Client: My target is a domain of horse T-cell surface antigen CD2, the Ig-like V-type domain: KKNITILGALERDINLDIPAFQMSEHVEDIQWSKGKTKIAKFKNGSMTFQKDKTYEVLKNGTLKIKHLERIHEGTYKVDAYDSDGKNVLEETFHLSLLE

The starting design is a 66-residue minibinder: SEVKMRSIKKSRVGGLDRVVMELEDENGEELLVVMEAGPEEMLRKVRKYLRKIGVKDVEKYVRLLQ

A model of the two together, with the target as the first chain:
């Protein structure tokens, strides 16, 4: 399995793009988590949950983190589900700040 | 063993440079590293990072991004 590391700049925005993911008609739910905490959910083209306003899920499923701070460092996971509730994509990202 | 570079690409995203690297770690496992930084500092940060993780011939890869 490929290890994905994202290195972003303090106080800048960063996108966690899913390398092989395509938002298709069969993907109904996208869930982003940090560690074990759910941070954003996207269903049927709109965001249905966001832990706080720094987290935004874009239309293609990408997680944007606005105004990066040290607290945002950590491990993120995306899960995508189809209309039958089947997990059709799972990816893990490690986010760190550049010095 | 050493960390090996498989590919390296630079693009511009919203006023920042974005560098995407595909590497193979010391155990032969795939690494995907994405950096975003200001264009004035990107090459310095790439150089520093590649040296930190043990890639050989770092200047070759920095030249490819120029």
């Amino acid at each position: 399995k490929k290890n994905i590391t994202i290195l972003g700049a303090l106080e800048r925005d960063i996108n966690l793009d899913i390398p092989a993911f395509q938002m298709s008609e069969h993907v109904e739910d996208i869930q982003w988590s940090k560690g074990k905490t759910k941070i954003a959910k996207f269903k049927n083209g709109s965001m249905t949950f966001q832990k706080d306003k720094t987290y935004e899920v874009l239309k293609n499923g990408t997680l944007k983190i606005k105004h990066l701070e040290r607290i945002h460092e950590g491990t993120y996971k995306v899960d995508a589900y189809d209309s039958d509730g089947k997990n059709v994509l799972e990816e893990t990202f490690h986010l760190s700040l550049l010095e | 063993s050493e960390v090996k570079m498989r590919s390296i690409k630079k693009s511009r995203v919203g006023g920042l440079d974005r560098v995407v690297m595909e590497l193979e770690d010391e155990n032969g496992e795939e690494l995907l590293v994405v950096m975003e930084a200001g264009p004035e500092e990107m090459l310095r940060k790439v150089r520093k990072y590649l040296r930190k993780i043990g890639v050989k011939d770092v200047e070759k890869y920095v030249r490819l991004l120029q």

How does it sit?

Consultant: All structures and outcomes here are computed, not measured. The binder's third strand pairs with a target strand, making backbone hydrogen bonds from Glu30, Leu32, Val34 and Glu36 to target Asn3, Thr5 and Leu7. On the binder's second strand, Leu16 meets target Arg12, and Arg18 forms a salt bridge with target Asp17. Its first helix sets Lys45 and Lys48 by target Leu98 and Glu99, and Tyr49 against target Leu7.

Client: What does V34I do?

Consultant: It is predicted to be tolerated, without gain, so Val34 stays. Both branched side chains suit a strand and rest against target Ile6, with the same backbone pairing.

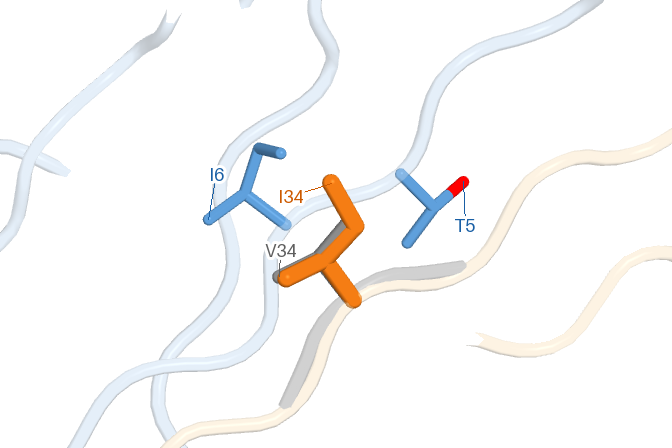
V34I beside target Thr5 and Ile6, with the old side chain gray, the new one orange and target residues blue. These views use one predicted model apiece and draw its polar contacts as dashes; only those that persist from model to model count as bonds in the text.

Client: And G38P?

Consultant: This mutant scores above the start and becomes the best design so far. The loop glycine has no steady target contact, while proline grazes target Ala9 and Arg12. Binder Leu32 gains target Pro19, and binder Val33 loses target Leu7. Proline may help by stiffening the loop.

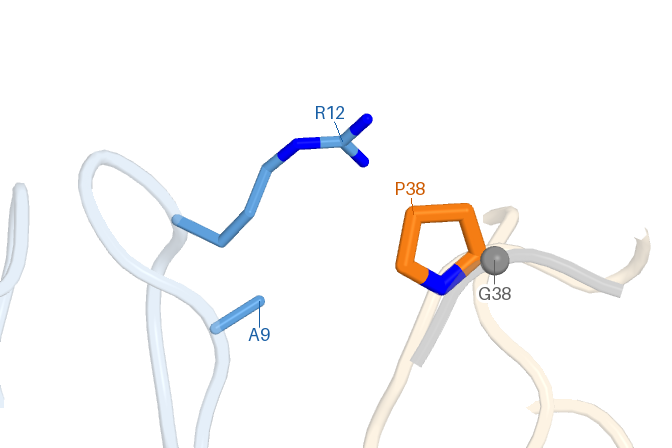
G38P with target Ala9 and Arg12.

Client: With Pro38 kept, what about E29D+Y49L?

Consultant: The pair is predicted to be severely damaging. Beforehand, binder Glu29 only brushes target Lys1, and binder Tyr49 leans on target Leu7. The mutant cannot be placed reliably, so contacts cannot tell us which mutation is responsible.

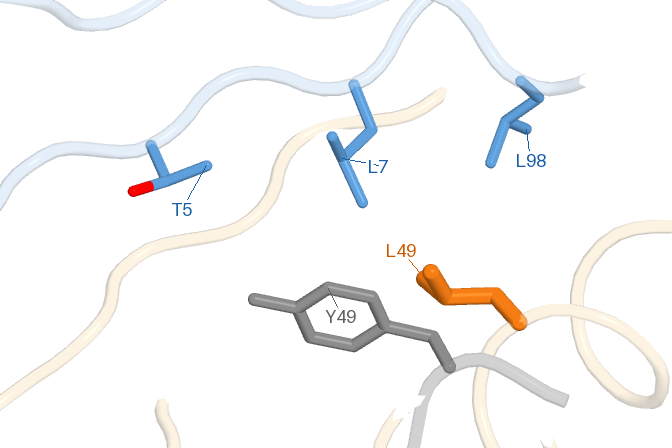
Y49L with target Thr5, Leu7 and Leu98.

Client: How does R18Y+M35F fare?

Consultant: It scores far below the best design so far. Position 18 trades its salt bridge with target Asp17 for a hydrogen bond to target Asn15's backbone. Binder Met35 touches target Leu7 and Leu98, but phenylalanine keeps only Leu7. The binder shifts, and its Glu36 loses the backbone bond to target Leu7. Either mutation could be the cause.

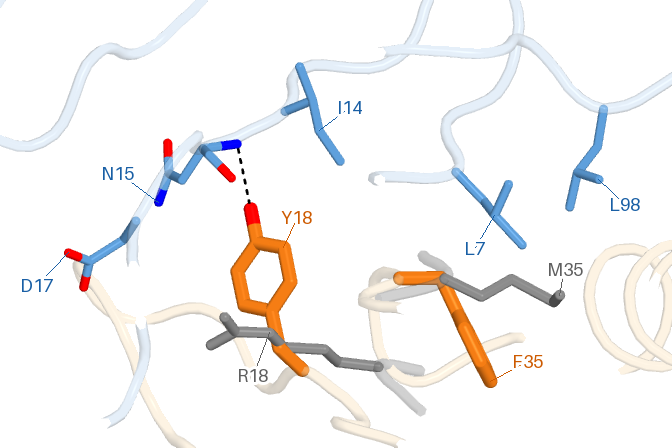
R18Y+M35F with target Leu7, Ile14, Asn15, Asp17 and Leu98.

Client: What about E30K+L31V?

Consultant: That is predicted to be damaging. Position 31 still touches target Asn3, but binder Lys30 loses the backbone bond to it and barely reaches target Lys2. Charge repulsion is plausible, though the valine may contribute.

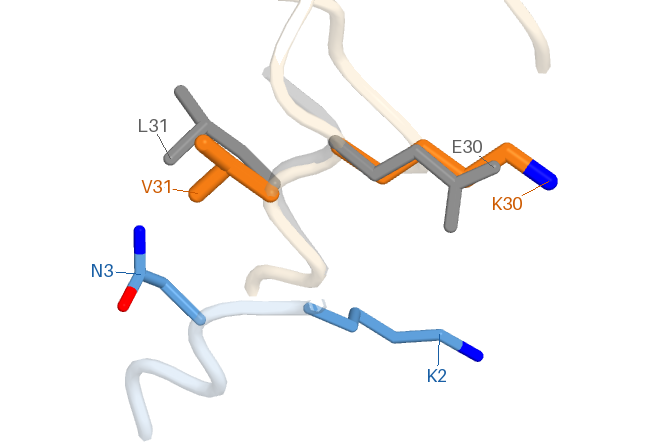
E30K+L31V with target Lys2 and Asn3.

Client: And L32E?

Consultant: It scores below the best design so far. Glutamate keeps the strand pairing and adds a salt bridge to target Lys2, but loses target Pro19. This spot beside target Ile4 seems to prefer a hydrophobic side chain.

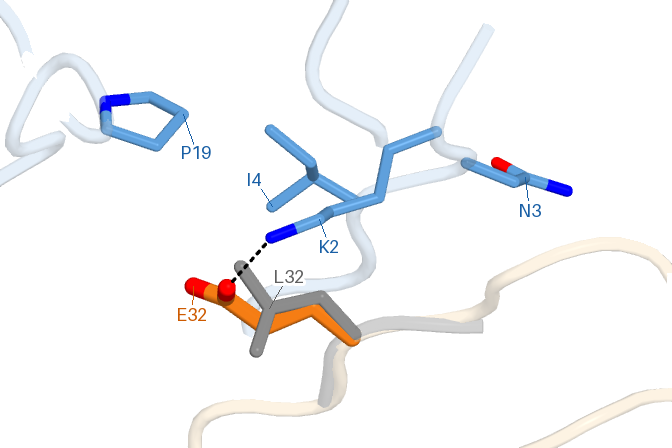
L32E with target Lys2, Asn3, Ile4 and Pro19.

Client: What happens with A37V?

Consultant: The mutation is predicted to be damaging. Binder Ala37, on the third strand, hardly touches target Leu98, whereas valine sits against it. That added contact does not explain the decline.

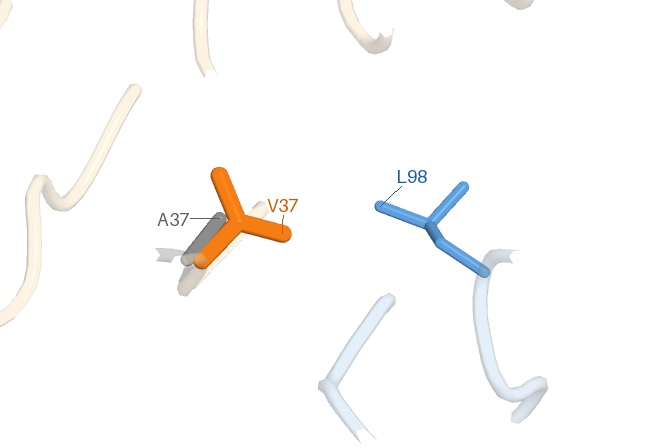
A37V with target Leu98.

Client: How about E30R+L32I?

Consultant: This mutant scores below the best design so far. Both positions keep their backbone bonds, but binder Ile32 misses target Pro19, and binder Arg30 puts positive charge against target Lys2. Either might matter.

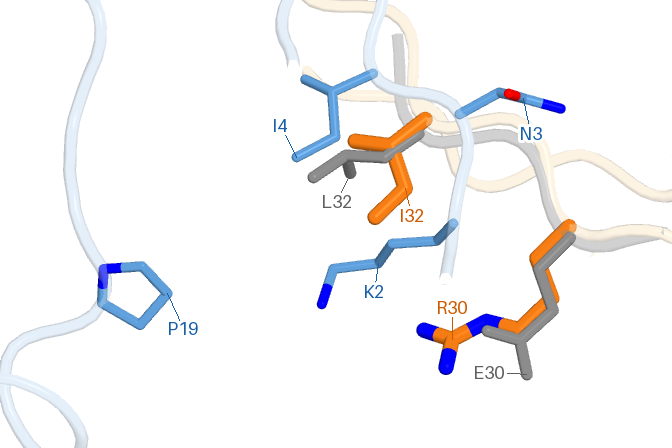
E30R+L32I with target Lys2, Asn3, Ile4 and Pro19.

Client: And E36D?

Consultant: It is predicted to be damaging. The shorter acid retains the backbone bond to target Leu7 and the contact with target Ile14, so the contacts offer no clear reason.

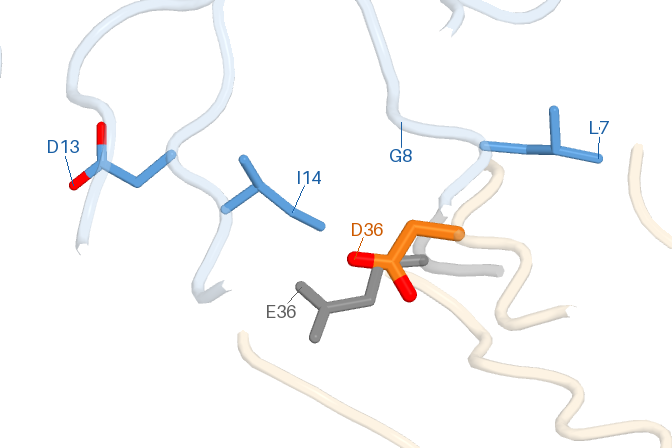
E36D with target Leu7, Gly8, Asp13 and Ile14.

Client: What does A37I do?

Consultant: It scores below the best design so far. Like valine, isoleucine makes fuller contact with target Leu98 than alanine does. Perhaps branched bulk fits poorly here.

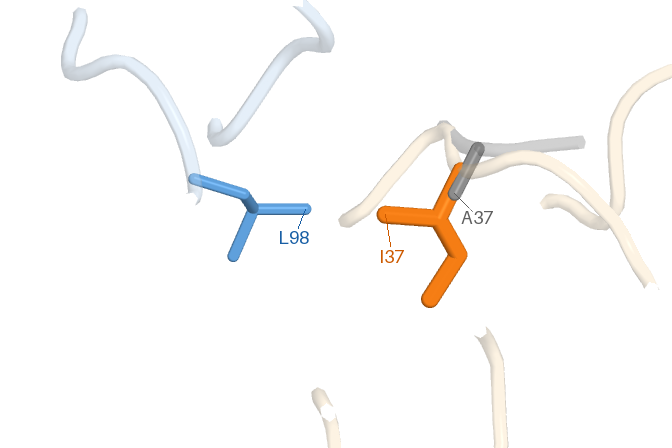
A37I with target Leu98.

Client: And E30R by itself?

Consultant: Alone, it is also predicted to be damaging. The backbone bond to target Asn3 survives, but contact with target Lys2 goes, and binder Leu32 loses target Pro19. This fits repulsion between like charges.

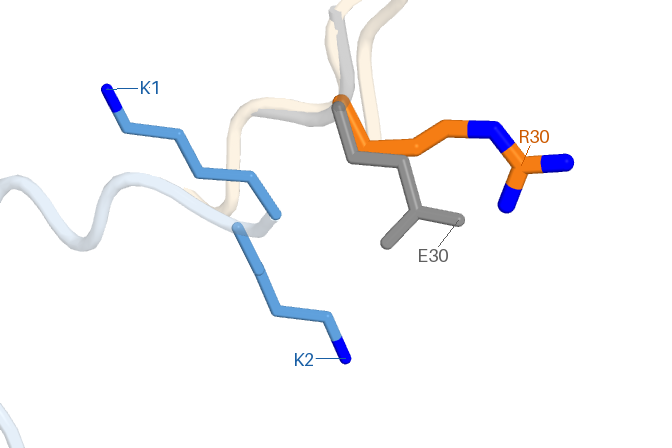
E30R with target Lys1 and Lys2.

Client: In the helix, what about K45D?

Consultant: It scores far below the best design so far. Binder Lys45 forms a salt bridge with target Glu99, whereas aspartate touches only target Leu98. Binder Glu36 also loses its backbone bond to target Leu7. Facing acids probably repel, disturbing the strand pairing.

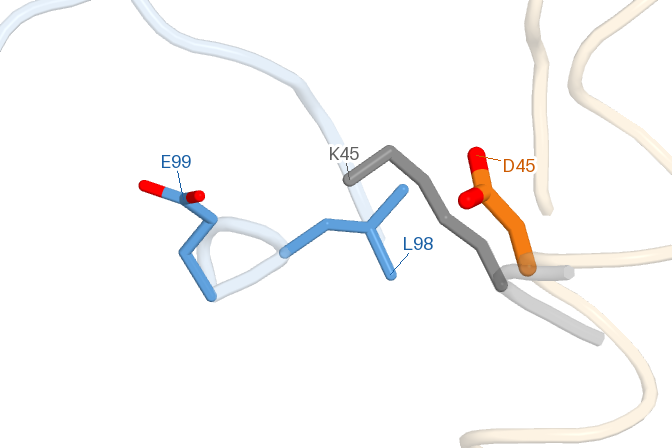
K45D with target Leu98 and Glu99.

Client: How does V34I+E36Y compare?

Consultant: It is predicted to be tolerated, scoring about level, and is not carried forward. Binder Ile34 behaves like valine. Binder Tyr36 keeps glutamate's contacts, adds target Ile6 and Asn15, and hydrogen-bonds to the latter's backbone, all without evident benefit.

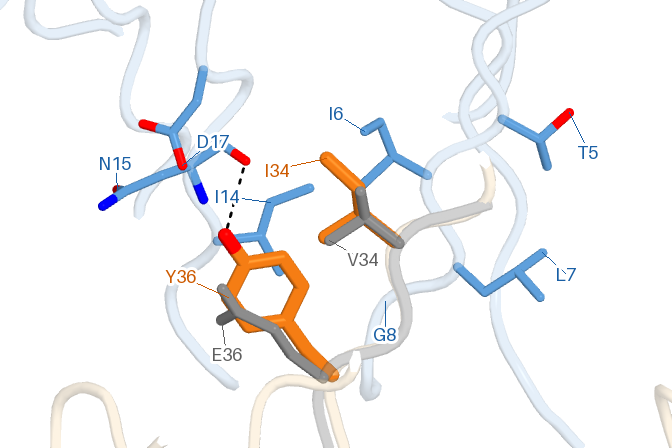
V34I+E36Y with target Thr5, Ile6, Leu7, Gly8, Ile14, Asn15 and Asp17.

Client: What about E30D?

Consultant: It scores about the same as the best design so far, so Glu30 stays. Aspartate preserves the contact with target Lys2 and the backbone bond to target Asn3, suggesting that charge matters more than length.

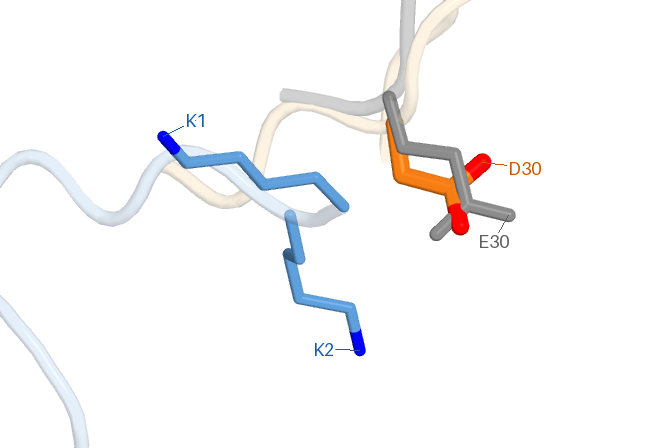
E30D with target Lys1 and Lys2.

Client: And E30F?

Consultant: Phenylalanine there is predicted to be damaging. It lies against target Lys2 but loses the backbone bond to target Asn3, while binder Leu32 loses target Pro19. A neutral ring apparently cannot replace the acid.

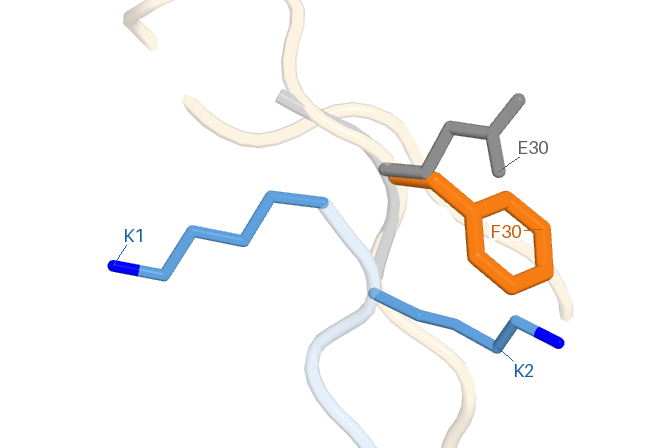
E30F with target Lys1 and Lys2.

Client: What does M35L do?

Consultant: It is predicted to be advantageous and joins Pro38 in the best design so far. Like methionine, leucine contacts target Leu7 and Leu98. Binder Val33, Pro38 and Arg44 now engage target Leu7, Arg12 and the Glu99 backbone respectively, though binder Leu32 loses target Pro19. A less flexible aliphatic side chain may seat better on this hydrophobic patch.

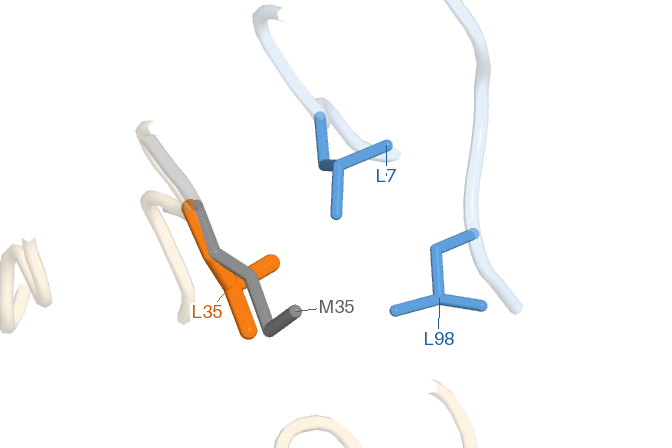
M35L with target Leu7 and Leu98.

Client: On that design, how is L16F?

Consultant: It scores below the best design so far. Binder Leu16 now only skims target Arg12, and phenylalanine presses against it. Rings often pair well with arginine, so the contacts leave this unexplained.

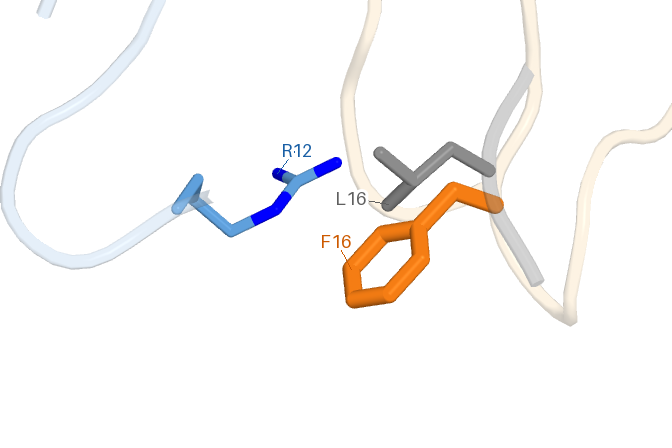
L16F with target Arg12.

Client: And K45Q+Y49H?

Consultant: Together they are predicted to be advantageous, and both are kept. Binder Gln45 stays against target Leu98 and hydrogen-bonds to target Glu99's backbone, where lysine bonds to Leu98's. Binder His49 meets target Leu7 as tyrosine does. Binder Val33, Leu35 and Pro38 lose contact with target Leu7, Leu98 and Arg12 respectively. The contacts do not clearly explain the gain, and neither mutation can be credited alone.

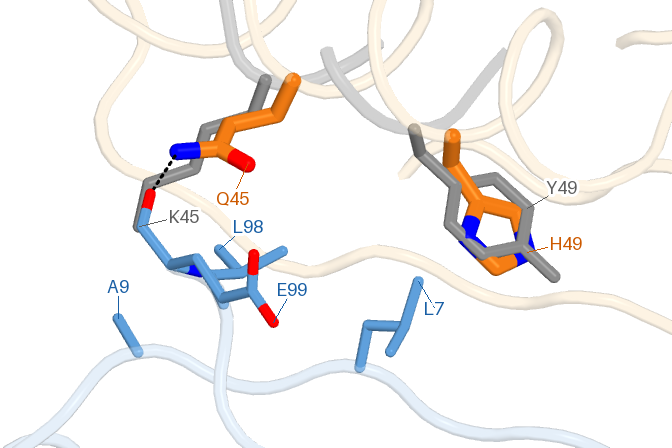
K45Q+Y49H with target Leu7, Ala9, Leu98 and Glu99.

Client: Which design is best overall?

Consultant: The one carrying M35L+G38P+K45Q+Y49H, which scores far above the start and has a confidently predicted interface: SEVKMRSIKKSRVGGLDRVVMELEDENGEELLVVLEAPPEEMLRQVRKHLRKIGVKDVEKYVRLLQ

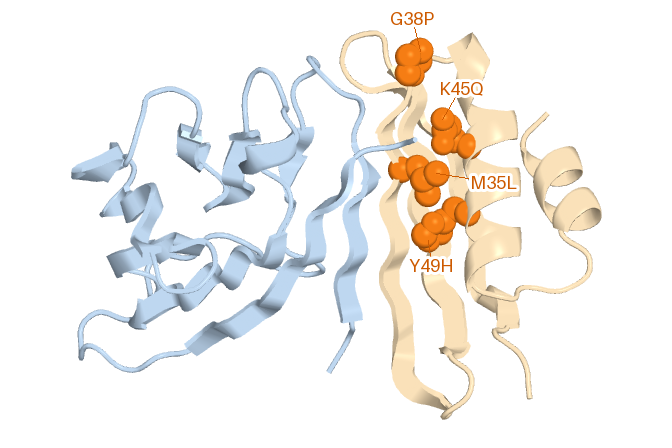
The final complex, with the target pale blue, the binder pale orange and side chains that differ from the start as orange spheres.

Client: So what does this target want from a binder?

Consultant: The predictions favor a strand whose positions 30, 32, 34 and 36 pair with the backbone of target Asn3, Thr5 and Leu7. Along it, they favor an acid at 30 near target Lys2, leucine at 32 and 35, valine or isoleucine at 34, glutamate or tyrosine at 36, and alanine at 37, followed by proline. In the helix, they favor Gln45 together with His49, facing target Leu98, Glu99 and Leu7.

They argue against a positive charge or phenylalanine at binder position 30, glutamate at 32, aspartate at 36 or 45, branched bulk at 37 and phenylalanine at 16. Keeping binder Arg18 opposite target Asp17, and a ring at 49, looks prudent, though that evidence comes only from double mutants.